# Designing a minibinder against a Paenibacillus DUF3168 domain-containing protein

Target sequence: MSVEQLRGQIIRALEQYYPEVPVYDGGEEPGEAYFYPGLISATYDRQREGRYMAIYRFGIRYKKASLLEGEHCADGLSEALAMMQGEAGAYRIVRQAWEAGAAEEGPLFTADFMLYLQSERTEAQKIARMSGGERLK

Starting binder: SFDNLDVFAFNEKGELDMTEEEIERVAREAFEKGGWVKKERKKFGLPAYTSEYETEDYELTLLQFIDEDGNPNPEYPNPVLDIFKKR

A model of the two together, with the target as the first chain:
Amino acid sequence: MSVEQLRGQIIRALEQYYPEVPVYDGGEEPGEAYFYPGLISATYDRQREGRYMAIYRFGIRYKKASLLEGEHCADGLSEALAMMQGEAGAYRIVRQAWEAGAAEEGPLFTADFMLYLQSERTEAQKIARMSGGERLK
Amino acid sequence: SFDNLDVFAFNEKGELDMTEEEIERVAREAFEKGGWVKKERKKFGLPAYTSEYETEDYELTLLQFIDEDGNPNPEYPNPVLDIFKKR
Repeated sequence: MSVEQLRGQIIRALEQYYPEVPVYDGGEEPGEAYFYPGLISATYDRQREGRYMAIYRFGIRYKKASLLEGEHCADGLSEALAMMQGEAGAYRIVRQAWEAGAAEEGPLFTADFMLYLQSERTEAQKIARMSGGERLK
Repeated sequence: SFDNLDVFAFNEKGELDMTEEEIERVAREAFEKGGWVKKERKKFGLPAYTSEYETEDYELTLLQFIDEDGNPNPEYPNPVLDIFKKR
């Protein structure tokens, strides 16, 4: 699963759970309160030859929201992302947090997605080993 | 308990395609028998315990992020279990 695929799933969940709140993904900024999803960080750790774990920290900023609107969405965002987790087998949400932001920034909801990634180079090496003589019995 | 455990389970082809029944059976046996080999190390730049368990057909790794006292890290409190089915 790529960052772009995960971002797309997050946007779809936001659109399903908050159909009246625009989701900004570039282009012209909405004049009203909106969600701004984005990757905050990606951290990688080698697990096995050609396989590594990743933690993607995604943030959902609720821009131009009132204080009350921001506070009301914390549980809703957690539930929206939990429904994604029920559909996907490729990642686990290992951390969620909500924090108030400065007035102009709005609150930030973060979620850490843990998943396994496969290197293209190692995948080719693995295929070469398999073609070299090992077969499942 | 599996309710507080994040699981990644790979079949013999290296695919995330193991049934819940197989996952539950393998994990239950491993946790009941004990004998895991535990090491303190860093994962993602964070302190962690990694515990390893091996059977004839499976390799299991349990990852627990910890604080400076060895307790579960409050930011990543749940352990992560990897199950790899051998070829």

All structures and effects on binding described here are computed, not measured.

## 1. Position 8

What does F to Y at position 8 do in the binder's first strand, where F8 nestles among target Y91, R92, M114, L115 and Y116?

The variant is a far poorer predicted binder than the starting design. It cannot be placed reliably on the target, so its contacts are unknown. This largely nonpolar site may have neither room nor a partner for a hydroxyl.

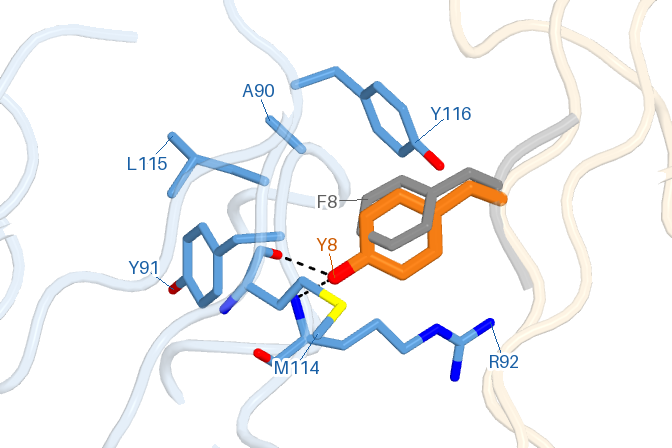
F to Y at position 8 beside target Y91, R92, M114 and Y116, with the old side chain gray, the new orange and target residues blue. Each close-up shows one of several predicted models, with close polar atoms joined by dashes; some don't hold up in repeat predictions, and the text doesn't count them.

## 2. Position 6

In the same strand, binder D6 rests against target R92. What follows from D to H at position 6?

The substitution is predicted to boost binding and joins the running best. H6 touches both R92 and V94 of the target. Its compact, polar ring may suit this mix of charged and nonpolar neighbours.

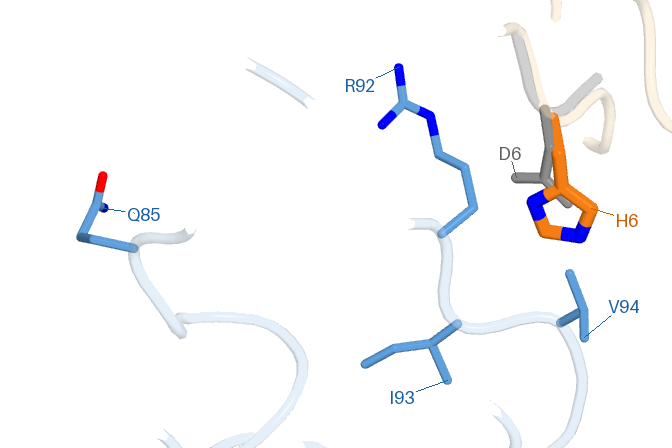
D to H at position 6, with target R92, I93 and V94.

## 3. Position 44

Binder loop residue F44 lies against target T43, Y44, D45, M53, A54 and I55, with a backbone hydrogen bond to D45. How does F to V at position 44 fare?

Predicted binding is greatly diminished. V44 only grazes D45, and binder K43 loses its salt bridge to that residue, although binder K42 gains one. Valine is probably too short to cover the patch.

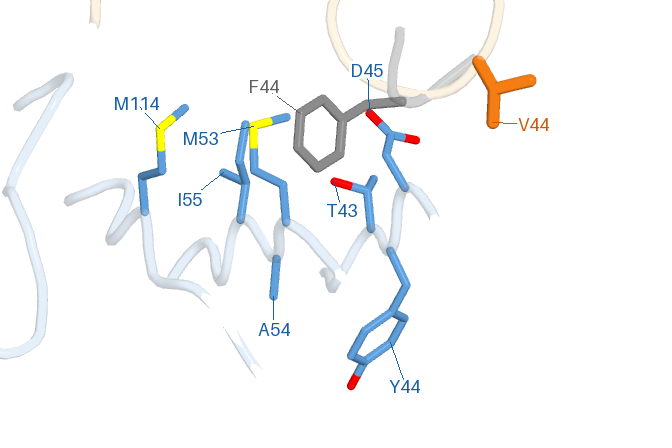
F to V at position 44, with target T43 to D45 and M53 to I55.

## 4. Position 44

What about F to Y at position 44, adding a hydroxyl to the ring covering that patch?

This is a much poorer predicted binder than the running best. The tyrosine keeps the same neighbours and reaches target M114, but the backbone hydrogen bond to D45 disappears. Accommodating the hydroxyl may displace the loop or bury a polar group.

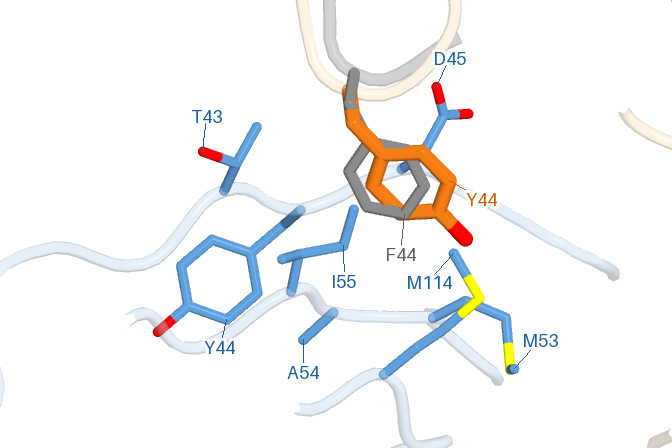
F to Y at position 44, with target D45, M53, I55 and M114.

## 5. Position 82

Binder D82, in the fifth strand, touches target Y116 and hydrogen-bonds to it. What does D to Y at position 82 bring?

It is predicted to diminish binding. Y82 meets target M53 and M114 instead, while binder F8 loses touch with target L115 and Y116. The bulky ring gives up a hydrogen bond and may also crowd F8.

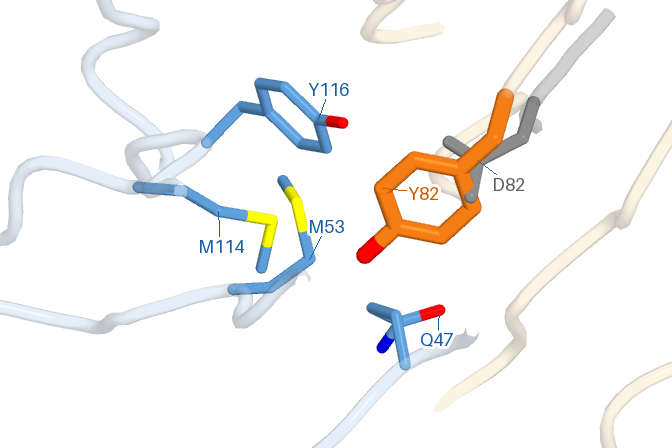
D to Y at position 82, with target M53, M114 and Y116.

## 6. Position 10

How does F to Y at position 10 affect the binder's first strand, where F10 leans on target R51 and Y116?

Predicted binding is about the same, so F10 stays. Y10 keeps Y116 and trades R51 for contact and a hydrogen bond with target R48. These changes may offset each other.

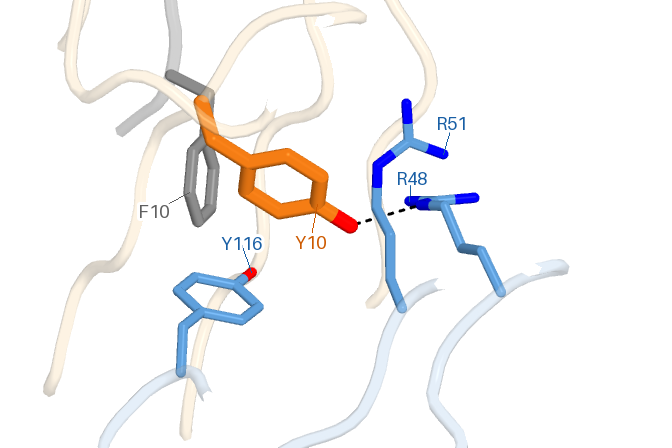
F to Y at position 10, with target R48, R51 and Y116.

## 7. Position 75

In the running best, loop residue E75 only brushes target V94 and R95. What comes of E to D at position 75?

The variant is a comparable predicted binder and is not kept. D75 sits against R95 and forms a salt bridge, which may add little if water competes for both charges.

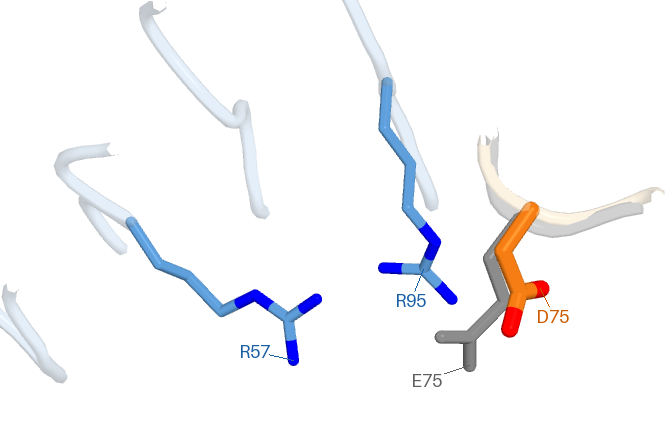
E to D at position 75, with target R57 and R95.

## 8. Position 10

What happens when F to L at position 10 removes the binder's ring beside target R51 and Y116?

Predicted binding hardly moves, and F10 remains. L10 touches only Y116, suggesting that neither the ring nor its contact with R51 is essential.

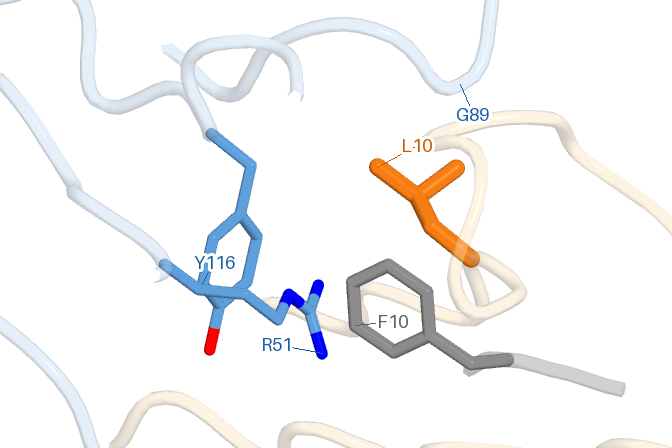
F to L at position 10, with target R51, G89 and Y116.

## 9. Position 6

Binder H6 contacts target R92 and V94. How does H to Y at position 6 compare?

It gives a poorer predicted binder. Y6 keeps both neighbours, adds target I93 and hydrogen-bonds to its backbone. The contacts do not explain the decline, though the larger ring may fit less comfortably.

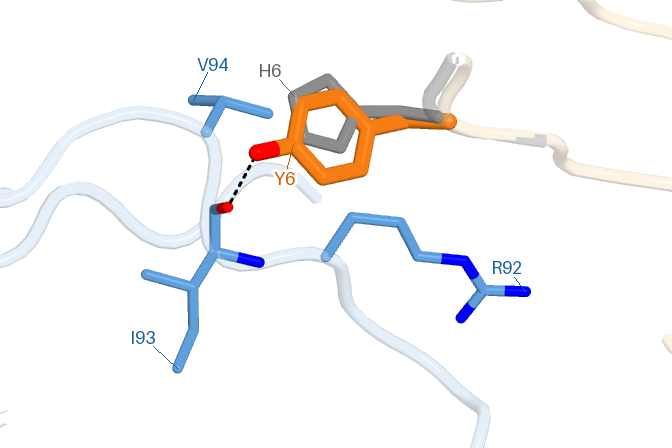
H to Y at position 6, with target R92, I93 and V94.

## 10. Position 65

In the binder's fourth strand, F65 presses against target M114. What is the effect of F to R at position 65?

The substitution is predicted to diminish binding sharply. The binder shifts, and R65 only skims target D45, M53, I55 and M114, while binder F8 loses target Y91. A charged side chain probably suits this mostly nonpolar surface badly.

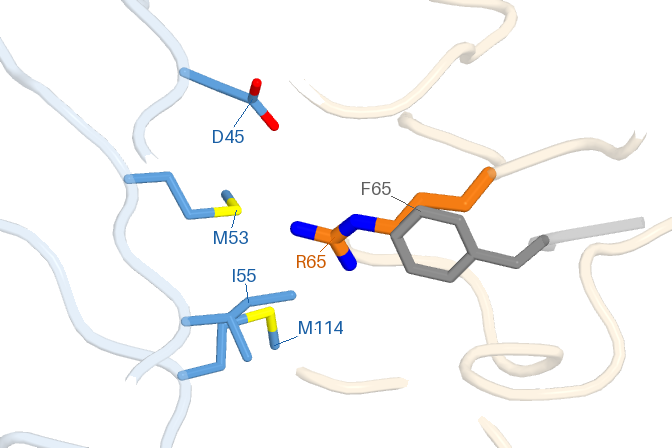
F to R at position 65, with target D45, M53, I55 and M114.

## 11. Position 44

Binder F44 touches the target's acidic D45 as well as nonpolar M53 and I55. What does F to R at position 44 yield?

A far poorer predicted binder results. R44 makes only glancing contact with D45, whose salt bridge passes from binder K43 to K42. Length and positive charge apparently cannot replace a flat hydrophobic ring.

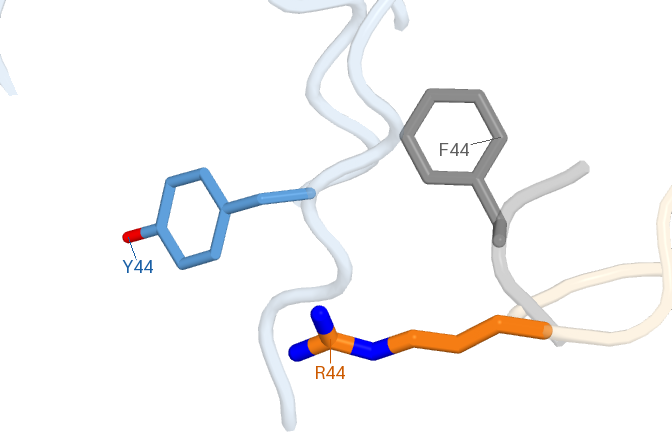
F to R at position 44 near target Y44, with the old binder overlaid on the new pose.

## 12. Position 44

What if F to G at position 44 removes the binder side chain spanning target T43 to D45 and M53 to I55?

Binding is predicted to diminish greatly. G44 scarcely reaches D45, and binder H6 and F8 lose target R92 and Y91 respectively. The ring likely helps seat the whole binder.

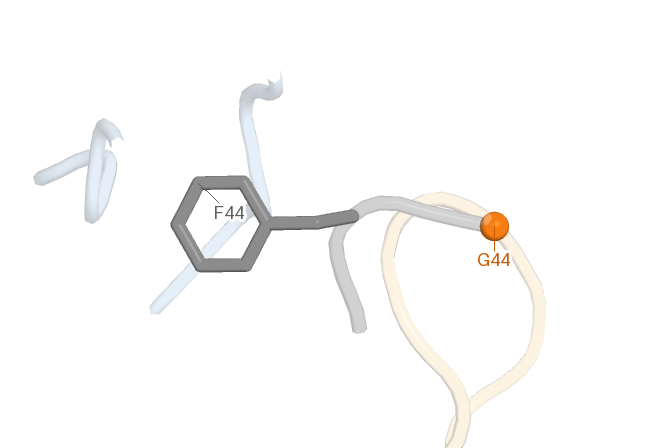
F to G at position 44, with the old binder overlaid on the new pose and no target residue near enough to draw.

## 13. Position 43

Binder K43, in the second strand, lies against target D45 and forms a salt bridge with it. How does K to E at position 43 turn out?

The variant is a poorer predicted binder. E43 puts a negative charge near D45, probably turning attraction into repulsion.

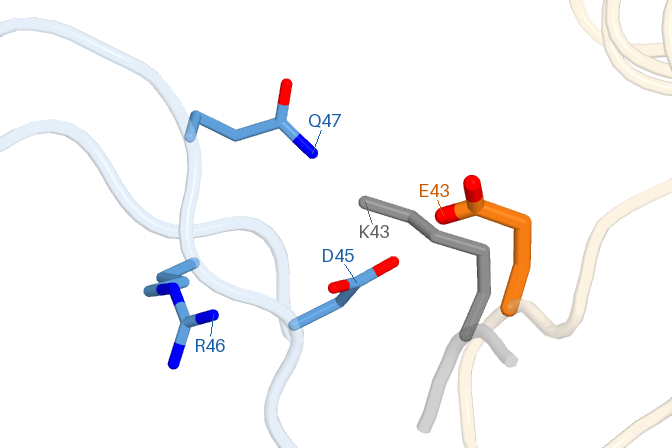
K to E at position 43, with target D45, R46 and Q47.

## 14. Position 6

What does H to L at position 6 do where the binder's histidine meets target R92 and V94?

It is predicted to diminish binding. L6 has the same neighbours, so contacts alone give no reason. Together with the tyrosine result, this suggests that histidine's particular size and polarity matter.

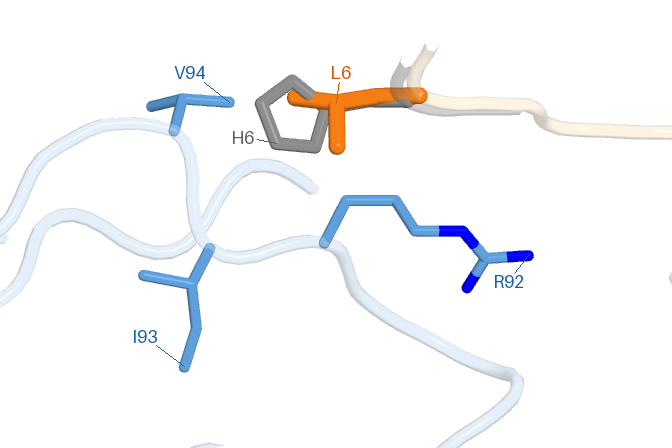
H to L at position 6, with target R92, I93 and V94.

## 15. Position 84

In the binder's fifth strand, F84 rests on target R48. What follows from F to L at position 84?

Predicted binding stays about level, and F84 is retained. L84 still touches R48, but the binder shifts: its F8 gains target M53 while its F65 loses target M114. The gains and losses may balance.

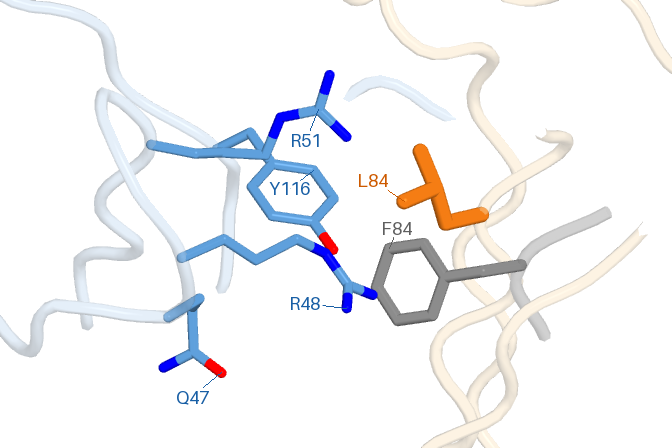
F to L at position 84, with target Q47, R48, R51 and Y116.

## 16. Position 84

How about F to S at position 84, swapping the ring beside target R48 for a small polar group?

This is a similar predicted binder, leaving the running best unchanged. S84 gives up R48 and hydrogen-bonds to target R51. The position seems tolerant, perhaps because arginines offer both nonpolar stems and polar tips.

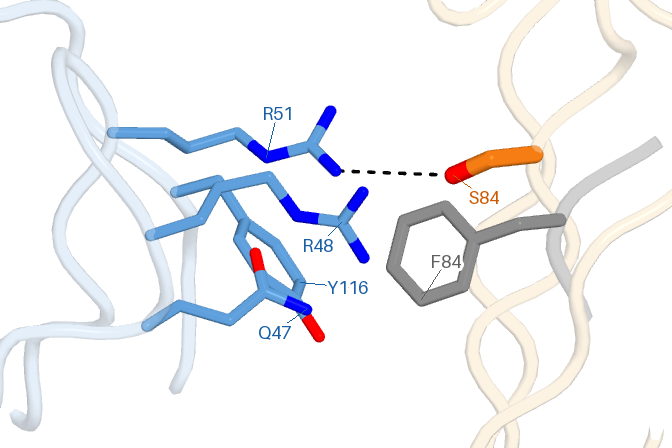
F to S at position 84, with target Q47, R48, R51 and Y116.

## 17. Position 82

What happens when D to E at position 82 lengthens the binder's hydrogen-bonding partner for target Y116?

Little changes in predicted binding, and D82 stays. E82 preserves the contact and hydrogen bond that tyrosine lost, suggesting that an acid of either length serves here.

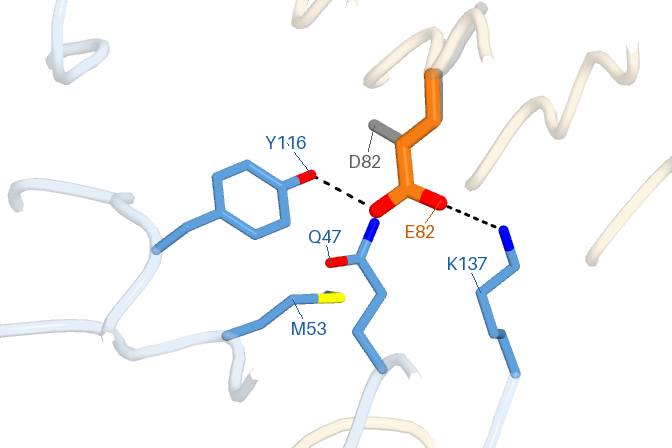
D to E at position 82, with target Q47, M53 and Y116.

## 18. Position 59

Binder E59, in the fourth strand, forms a salt bridge with target R48. What does E to I at position 59 do?

The variant is a better predicted binder and becomes the running best. I59 lies against R48, while binder F8 gains target M53 and binder F44 gains target M114. Those two gains also appear in variants that bring no improvement, so the likelier reason is isoleucine's fit against the arginine's nonpolar stem.

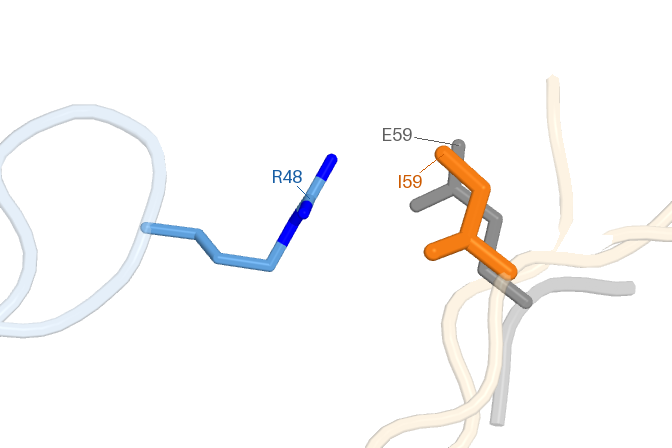
E to I at position 59, with target R48.

## What the predictions favor

The overall best design carries D to H at position 6 and E to I at position 59. It is a far better predicted binder than the start, with a confidently modelled interface.

Final binder: SFDNLHVFAFNEKGELDMTEEEIERVAREAFEKGGWVKKERKKFGLPAYTSEYETEDYILTLLQFIDEDGNPNPEYPNPVLDIFKKR

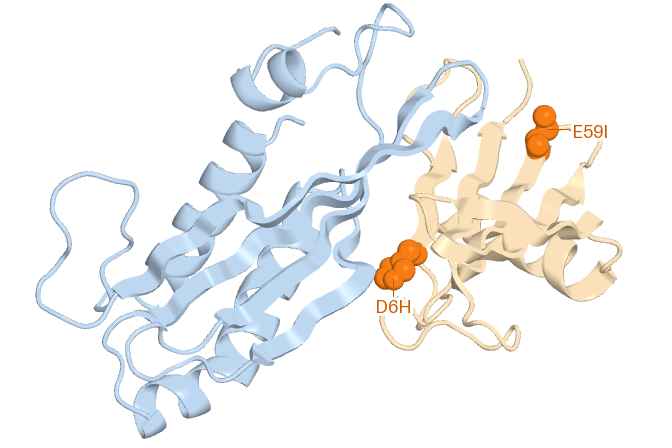
The final complex, with the target pale blue, the binder pale orange and the substituted H6 and I59 side chains as orange spheres.

The predictions favor a hydrophobic centre of binder F8, F44 and F65 over the target's strands around M53 and M114. Every substitution tried at these positions greatly diminishes predicted binding, even a single added hydroxyl.

Around that centre, they favor histidine at binder position 6 beside target R92 and V94, lysine at 43 facing target D45, and an acid at 82 for target Y116. Isoleucine is preferred at 59 against target R48, which has a salt bridge to binder E52 in the final design. Binder positions 10, 75 and 84 tolerate the substitutions tried, while V7, Y76 and V80 make contacts but remain untested.

The predictions argue against tyrosine at binder positions 6, 8, 44 and 82, leucine at 6, small side chains at 44, arginine at 44 or 65, and negative charge at 43.